# Designing a minibinder against a Bacteroidales UBC core domain-containing protein

The target is a UBC core domain-containing protein from Bacteroidales.

Target sequence, possibly one domain of the protein: MWQMKVMESHQFDPKQLTGRNRRLLYEWRQLEKGLDGHRDITLTVNRRNSEGLPTSYLVDYHLRSICGVEHVAELNESGVENKPLFATGFKMMIDLPVNYPCVDAPPSLYFLTTDTTGEPIPHPWHPNIRYFGDFAGRVCINMADTYTDLLWGVERVASYLRYDTYHAMMESPYPEDLKVAAWVMRQGEPKEWIYFEQ

Starting binder: MEEREVREAIRRYRRRLRRLKNKKDRDKVLAEFLEEIFEFFKERGIRPKIFYLYFNDEKNEFYAKVKWIDKDGNKHTVDIEDLDEDDD

Here is the predicted structure of the unmutated complex.
Amino acid sequence: MWQMKVMESHQFDPKQLTGRNRRLLYEWRQLEKGLDGHRDITLTVNRRNSEGLPTSYLVDYHLRSICGVEHVAELNESGVENKPLFATGFKMMIDLPVNYPCVDAPPSLYFLTTDTTGEPIPHPWHPNIRYFGDFAGRVCINMADTYTDLLWGVERVASYLRYDTYHAMMESPYPEDLKVAAWVMRQGEPKEWIYFEQ
Amino acid sequence: MEEREVREAIRRYRRRLRRLKNKKDRDKVLAEFLEEIFEFFKERGIRPKIFYLYFNDEKNEFYAKVKWIDKDGNKHTVDIEDLDEDDD
Repeated sequence: MWQMKVMESHQFDPKQLTGRNRRLLYEWRQLEKGLDGHRDITLTVNRRNSEGLPTSYLVDYHLRSICGVEHVAELNESGVENKPLFATGFKMMIDLPVNYPCVDAPPSLYFLTTDTTGEPIPHPWHPNIRYFGDFAGRVCINMADTYTDLLWGVERVASYLRYDTYHAMMESPYPEDLKVAAWVMRQGEPKEWIYFEQ
Repeated sequence: MEEREVREAIRRYRRRLRRLKNKKDRDKVLAEFLEEIFEFFKERGIRPKIFYLYFNDEKNEFYAKVKWIDKDGNKHTVDIEDLDEDDD
């Protein structure tokens, strides 16, 4: 039986690659090195180009984080105490568009909001990750700067999930999700609900 | 005391960030700030929280607020907006 061979990152010679493919190999190796043996983060190659280099990754975060609030229909209404709901295990995609790494073609980082059968799954409730609307799951890291290493983005998102870092001010640059940001400013931070343990 | 060290780190990064001209270089310096703050507190057995860590390009201003609870249970906050501008 003949089967397609999947190449590992060490089998590529960076001197034999140029442009996009050299950057794809660089990022792949940085991710593998930085996440090797990581307790909380598992990386899987999701899609490859014709030369076998990754163009999409699945990142599994094995972390406890906020995945919603008790009374979402009354979000940010006066007099409503809206305690966070928690989950563990969140799935994020990294998609590299065809023109990556051009400055106009930043990586796309987004959490999956449904499983493979289309059923809803927990996804993060964080002001820098879109929760509401058509772009639910979308991650904002400094507005998708193509010059930032992917490993830094993966680690920055882990810090978002822990609520170690967040940006909820209602001024430029605005938070990714203004409704979640309002909840953080009104309740999550003052009531210390974002100070949770793993 | 950790407050002095955090204030001095914020001042150093404010100076570095204000001298840079592009977002790519600023993002790398912000990542270095994160690493420095978390490593400093890791050595002391403390987990900090960092509220609003970014650089506003239009205002040319660094924003950071660092919070933690020390081993005695005392709460601390260092906010860049409370720092002296003289050392820029």

All structures and effects on binding described here are computed predictions, not laboratory measurements.

## D27E and K49L

The starting binder is our first template, the design to beat. What if D27E lengthens an acid in helix 2 while K49L removes a charge from strand 1?

Result: Predicted affinity is much lower, with no reliable binding mode. Glu27 keeps the negative charge that lay near target Asp145, while leucine cannot reproduce Lys49's salt bridge to target Asp164 or its hydrogen bond to the Arg162 backbone. Either change could be responsible.

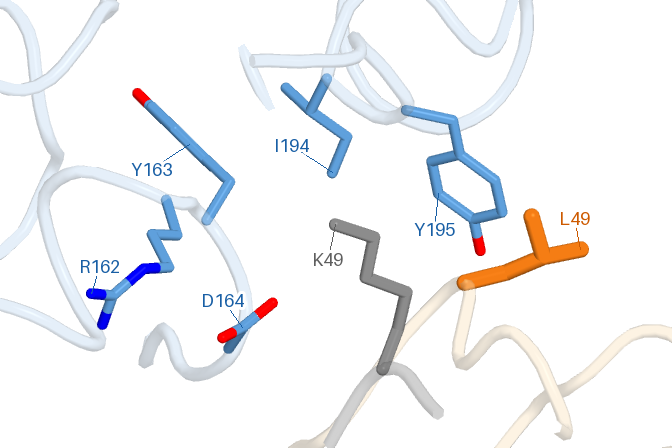
K49L overlaid on the template's pose, with the old side chain gray, the new one orange, and target residues including Arg162, Asp164 and Tyr195 blue. Here and below, any dashes link polar atoms that lie close in one sampled model; only those that persist from model to model count as bonds in the text.

## K24E and F38K

How does helix 2 respond to reversing one charge, K24E, and adding another, F38K?

Result: The pair is predicted to be harmful, and the mutant's placement is uncertain. In the template, Lys24 rests against target Tyr147 and Phe38 against target Asp164. A lysine near that acid looks attractive, but may not replace the ring's packing.

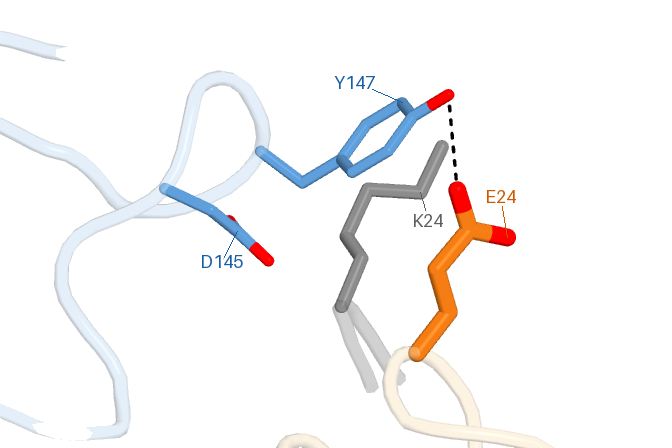
K24E with target Asp145 and Tyr147.

## L34M and I50A

What follows from a more flexible side chain in helix 2, L34M, and a smaller one in strand 1, I50A?

Result: Predicted affinity is far lower, and no convincing complex forms. The template's Leu34 contacts target Arg156, while its Ile50 pairs backbone to backbone with target Asp164 and Tyr166. Alanine retains those backbone groups, so any harm from I50A probably involves lost side-chain support.

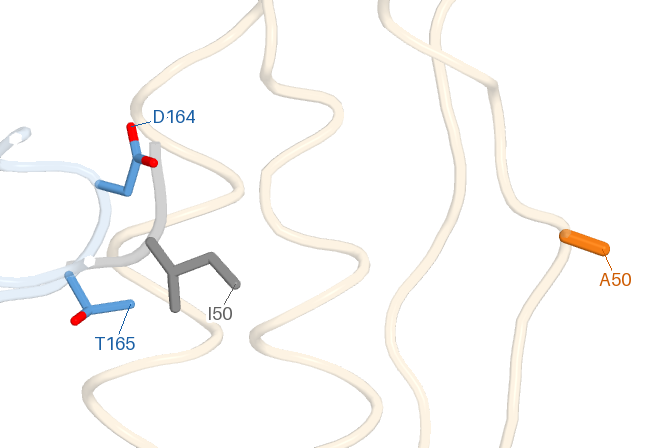
I50A overlaid on the template's pose, beside target Asp164 and Thr165.

## L34I and P48Q

Suppose L34I moves a side-chain branch and P48Q replaces a loop proline. What happens?

Result: This is predicted to diminish binding sharply, leaving no dependable pose. Isoleucine may suit the helix beside target Arg156 less well. Binder Pro48 only grazes target Asp164, but its rigidity could position the following strand.

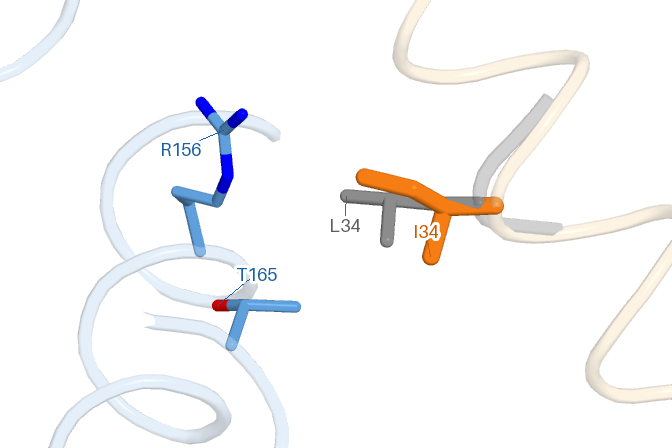
L34I overlaid on the template's pose, near target Arg156 and Thr165.

## K23G and Y54K

What about removing a lysine from helix 2, K23G, and adding one to a loop, Y54K?

Result: Predicted affinity is lower, and the mutant cannot be placed reliably. Lys23 had hydrogen-bonded to the backbone of target Asn142, and Tyr54 had lain against target His167, Met169 and Pro173. Glycine may loosen the helix, and lysine may cover that patch poorly.

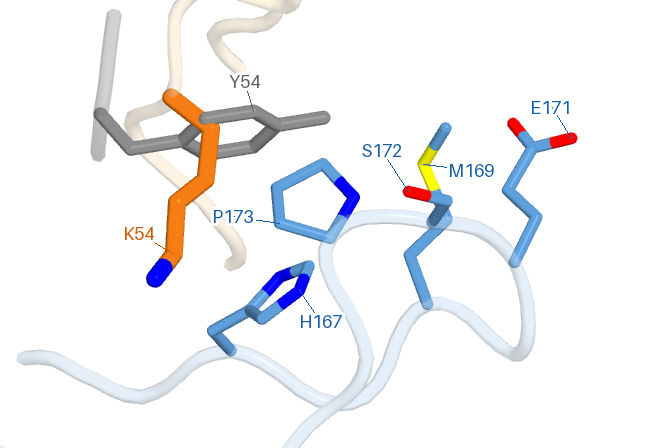
Y54K with target His167, Met169 and Pro173.

## L34W and Y54I

How does the binder fare when L34W adds an aromatic group and Y54I removes one?

Result: The changes are predicted to be very harmful, with no clear docking arrangement. Tryptophan might crowd target Arg156, while isoleucine offers less surface to target His167, Met169 and Pro173.

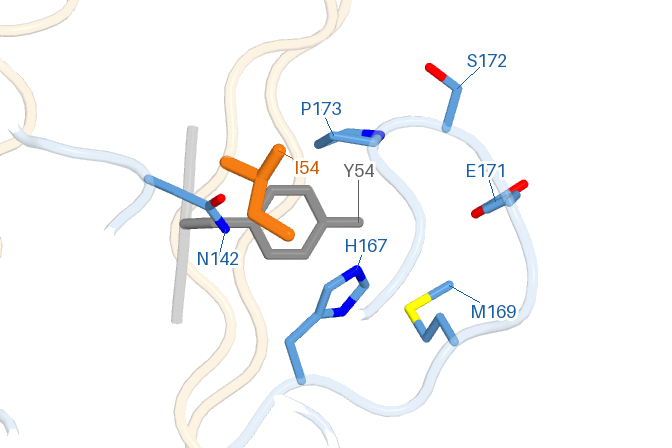
Y54I with target Asn142, His167, Met169 and Pro173.

## A31R and N56M

What do you expect from a long, charged side chain in helix 2, A31R, with a nonpolar one in the loop, N56M?

Result: Predicted affinity is higher, and this mutant becomes the template. Arg31 keeps alanine's contact with target Trp152 and adds a salt bridge to target Asp149; binder Leu34 now reaches Trp152 too. Asn56 only brushed target Ser172, and Met56 has no lasting partner. Arginine seems the likelier contributor, though neither change is tested alone.

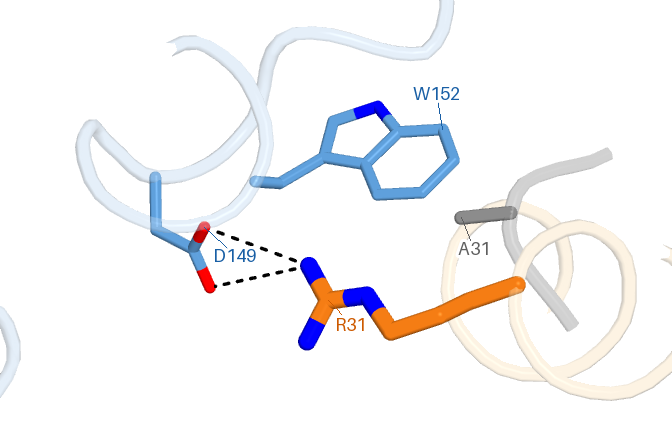
A31R with target Asp149 and Trp152.

## K67R and I69G

In strand 2, K67R keeps a charge and I69G removes a side chain. What is the net effect?

Result: Together they are predicted to diminish binding. Arg67 preserves the salt bridge to target Glu189 but not lysine's packing there. Gly69 gives up contacts with target Glu192 and Tyr195, and binder Lys23 leaves target Asp145. Lost packing plausibly explains the decline.

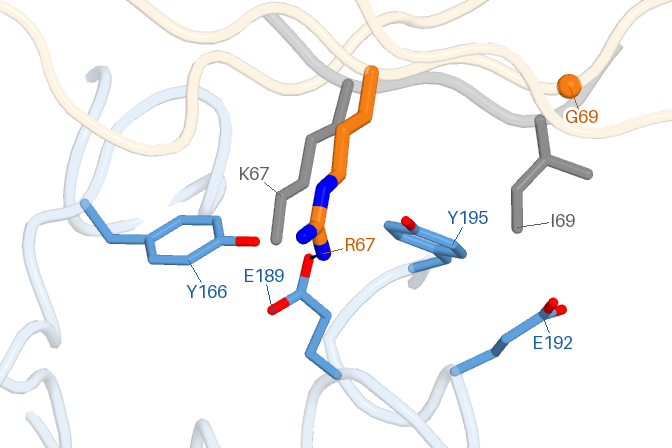
K67R and I69G with target Tyr166, Glu189, Glu192 and Tyr195.

## L34F and F38V

What if L34F and F38V move the aromatic ring one turn along helix 2?

Result: The mutant has much lower predicted affinity and no trustworthy pose. In the template, Leu34 meets target Trp152 and Phe38 covers target Asp164 and Thr165. Redistributing bulk may overfill one site and underfill the other.

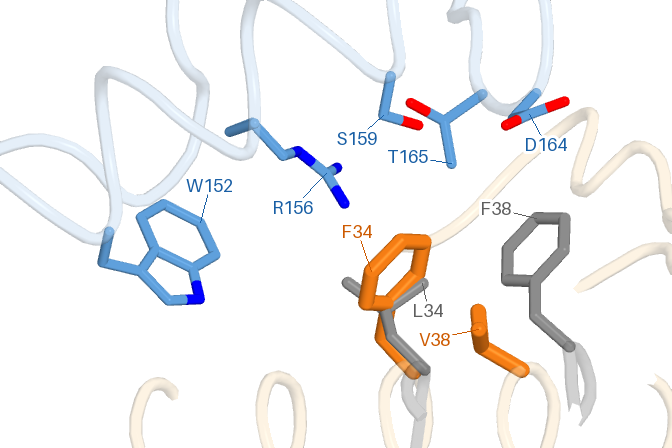
L34F and F38V with target Trp152, Arg156, Asp164 and Thr165.

## F55R and I69R

How do two arginines fare, F55R in the loop and I69R in strand 2?

Result: They are predicted to be harmful. Phe55 scarcely met the target, whereas Arg55 forms a salt bridge to target Glu171; Arg69 trades packing for a bridge to target Glu192. The binder shifts, gaining contacts with target Arg156, Asp164 and His167 but losing packing against Asp145, Trp152 and Met169. Salt bridges compete with water and may not repay that loss.

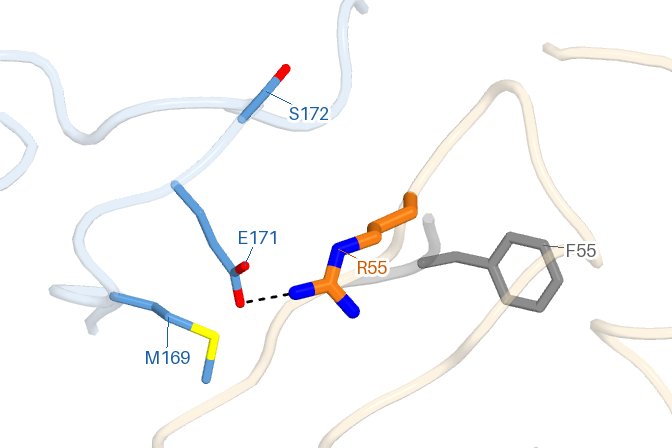
F55R near target Met169, Glu171 and Ser172, with the template overlaid on the mutant's pose.

## F38W and L53E

What comes of enlarging the helix 2 ring, F38W, and putting an acid in the loop, L53E?

Result: Predicted affinity is far lower, with the binding mode unresolved. Tryptophan may fit poorly against target Asp164 and Thr165. Binder Leu53 had only a glancing contact with target Arg156, so contacts say little about its role.

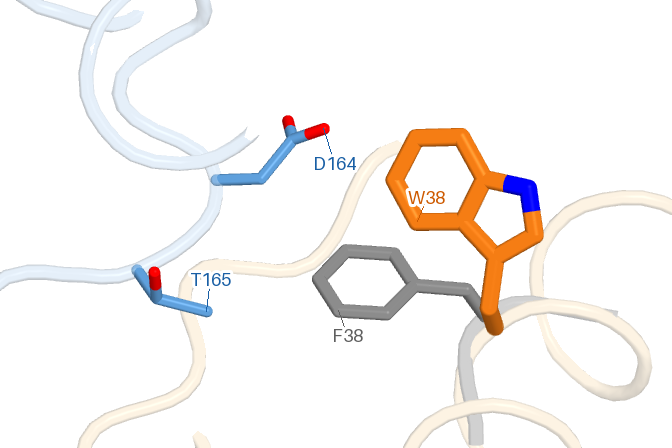
F38W overlaid on the template's pose, beside target Asp164 and Thr165.

## F51K and Y54Q

Two aromatics give way to flexible polar residues, F51K in strand 1 and Y54Q in the loop. Which way does binding go?

Result: The pair is predicted to boost binding greatly, and this mutant becomes the template. Lys51 retains contact with target Tyr166 and Ala168, gives up Met169 and Met185, and forms a salt bridge to Glu189. Where Tyr54 hardly reached target Pro173, Gln54 nestles against target Ile141 and His167 and hydrogen-bonds to Tyr160, the Cys140 backbone and, through its own backbone, Asn142.

The binder shifts, so that its Asp27 backbone and Arg31 also bond to target Asn142, while some contacts with target Asp145, Trp152 and Tyr163 go. The new polar network probably outweighs those losses.

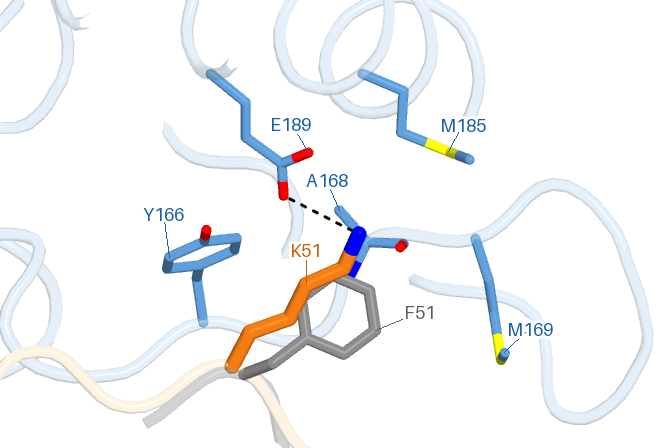
F51K with target Tyr166, Ala168, Met169, Met185 and Glu189.

## K51H and Q54Y

What happens when K51H introduces histidine and Q54Y restores the tyrosine?

Result: Predicted affinity is much lower. His51 touches target Tyr166 and Met185 and bonds to the Ala168 backbone, but lacks the Glu189 salt bridge. Tyr54 merely skims the target, and binder Asp27 and Arg31 release target Asn142. New contacts with target Arg156 and Pro173 apparently cannot compensate.

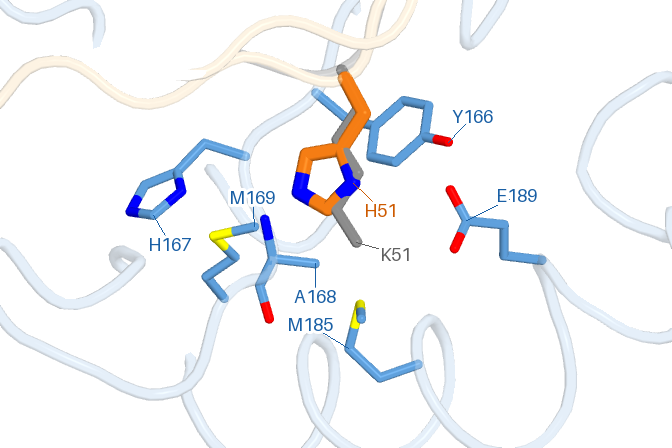
K51H with target Tyr166, Ala168, Met185 and Glu189.

## P48V and F55E

How do the loops take to P48V, which frees the backbone, and F55E, which swaps a ring for an acid?

Result: The combination is predicted to be severely harmful. Val48, like proline, only grazes target Asp164. Phe55 lies against target Cys140, Ile141 and Asn142 in this template, but Glu55 finds no steady partner. The binder shifts, gaining contacts through its Arg47 and Lys49 while Asp27 and Arg31 lose target Asn142. The ring may brace that network.

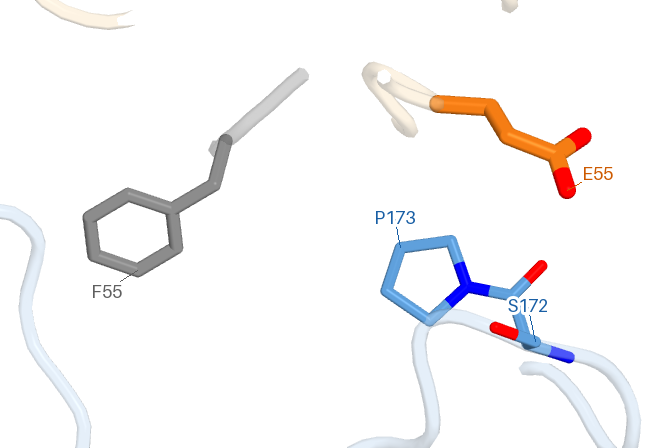
F55E near target Ser172 and Pro173, with the template overlaid on the mutant's pose.

## L53G and D57P

What if the loop is loosened by L53G and stiffened by D57P?

Result: These changes are predicted to diminish binding. Leu53 covered target His167, Met169 and Pro173, whereas glycine barely reaches His167. Binder position 57 makes no stable contact either way. Binder Lys59 gains a salt bridge to target Glu171, but helix 2 loses its bonds to target Asn142, suggesting that loop shape matters beyond its immediate neighbors.

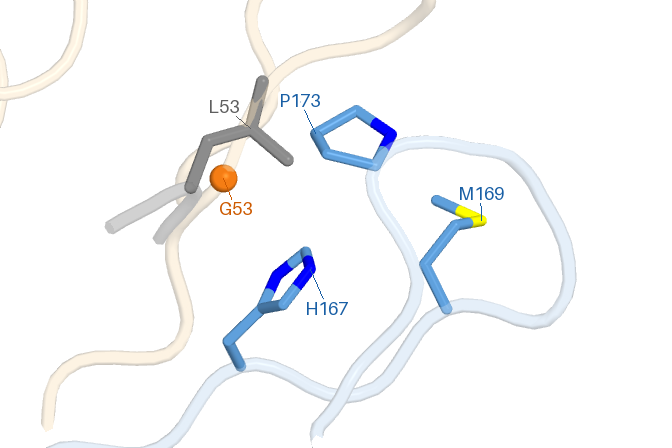
L53G with target His167, Met169 and Pro173.

## I37M and F40Y

What do two conservative changes in helix 2, I37M and F40Y, do?

Result: Predicted affinity is essentially unchanged, and the template stays. Neither position steadily contacts the target before or after. Binder Phe38 gains packing against target Arg156, and binder Ile50 a backbone hydrogen bond to target Thr165, without evident benefit.

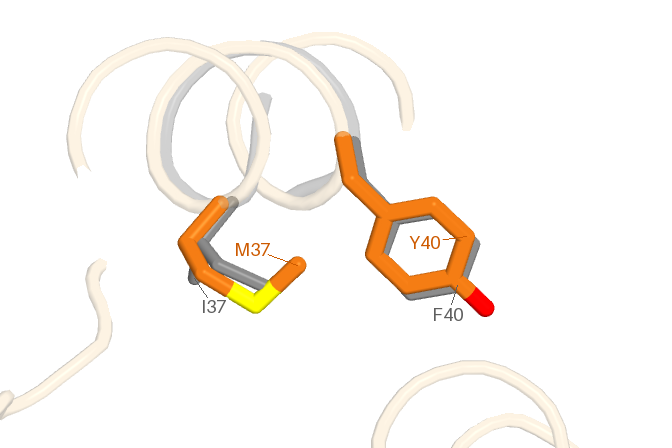
I37M and F40Y, with no target residue near enough to show.

## What the target wants from a binder

The best design carries A31R, F51K, Y54Q and N56M. Its interface is confidently modelled, and its predicted affinity is far higher than the starting binder's.

Final binder: MEEREVREAIRRYRRRLRRLKNKKDRDKVLREFLEEIFEFFKERGIRPKIKYLQFMDEKNEFYAKVKWIDKDGNKHTVDIEDLDEDDD

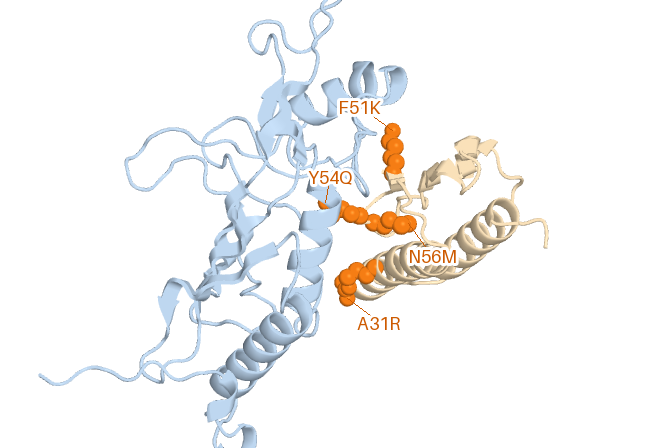
The whole final complex, with the target pale blue, the binder pale orange, and side chains changed from the start as orange spheres.

The predictions favor a binder strand whose Ile50 and Tyr52 pair with the target backbone across Asp164 and Tyr166. Long positive side chains accompany it, with Arg47 and Lys49 meeting target Asp164 and Lys51 meeting target Glu189.

In the binder's loop, they favor a hydrogen-bonding glutamine at 54 between two hydrophobic residues: Leu53 against target His167, Met169 and Pro173, and Phe55 against target Cys140 to Asn142. In helix 2, they favor Arg31, which now engages target Asn142, Asp145 and Trp152, along with the original shapes of Leu34 and Phe38 beside target Thr165.

They disfavor reshaping binder positions 34 and 38, cutting packed side chains down to glycine or alanine, and gaining salt bridges at the cost of broad packing or the bonds to target Asn142. Because the changes all come in pairs, each single-position preference remains an inference.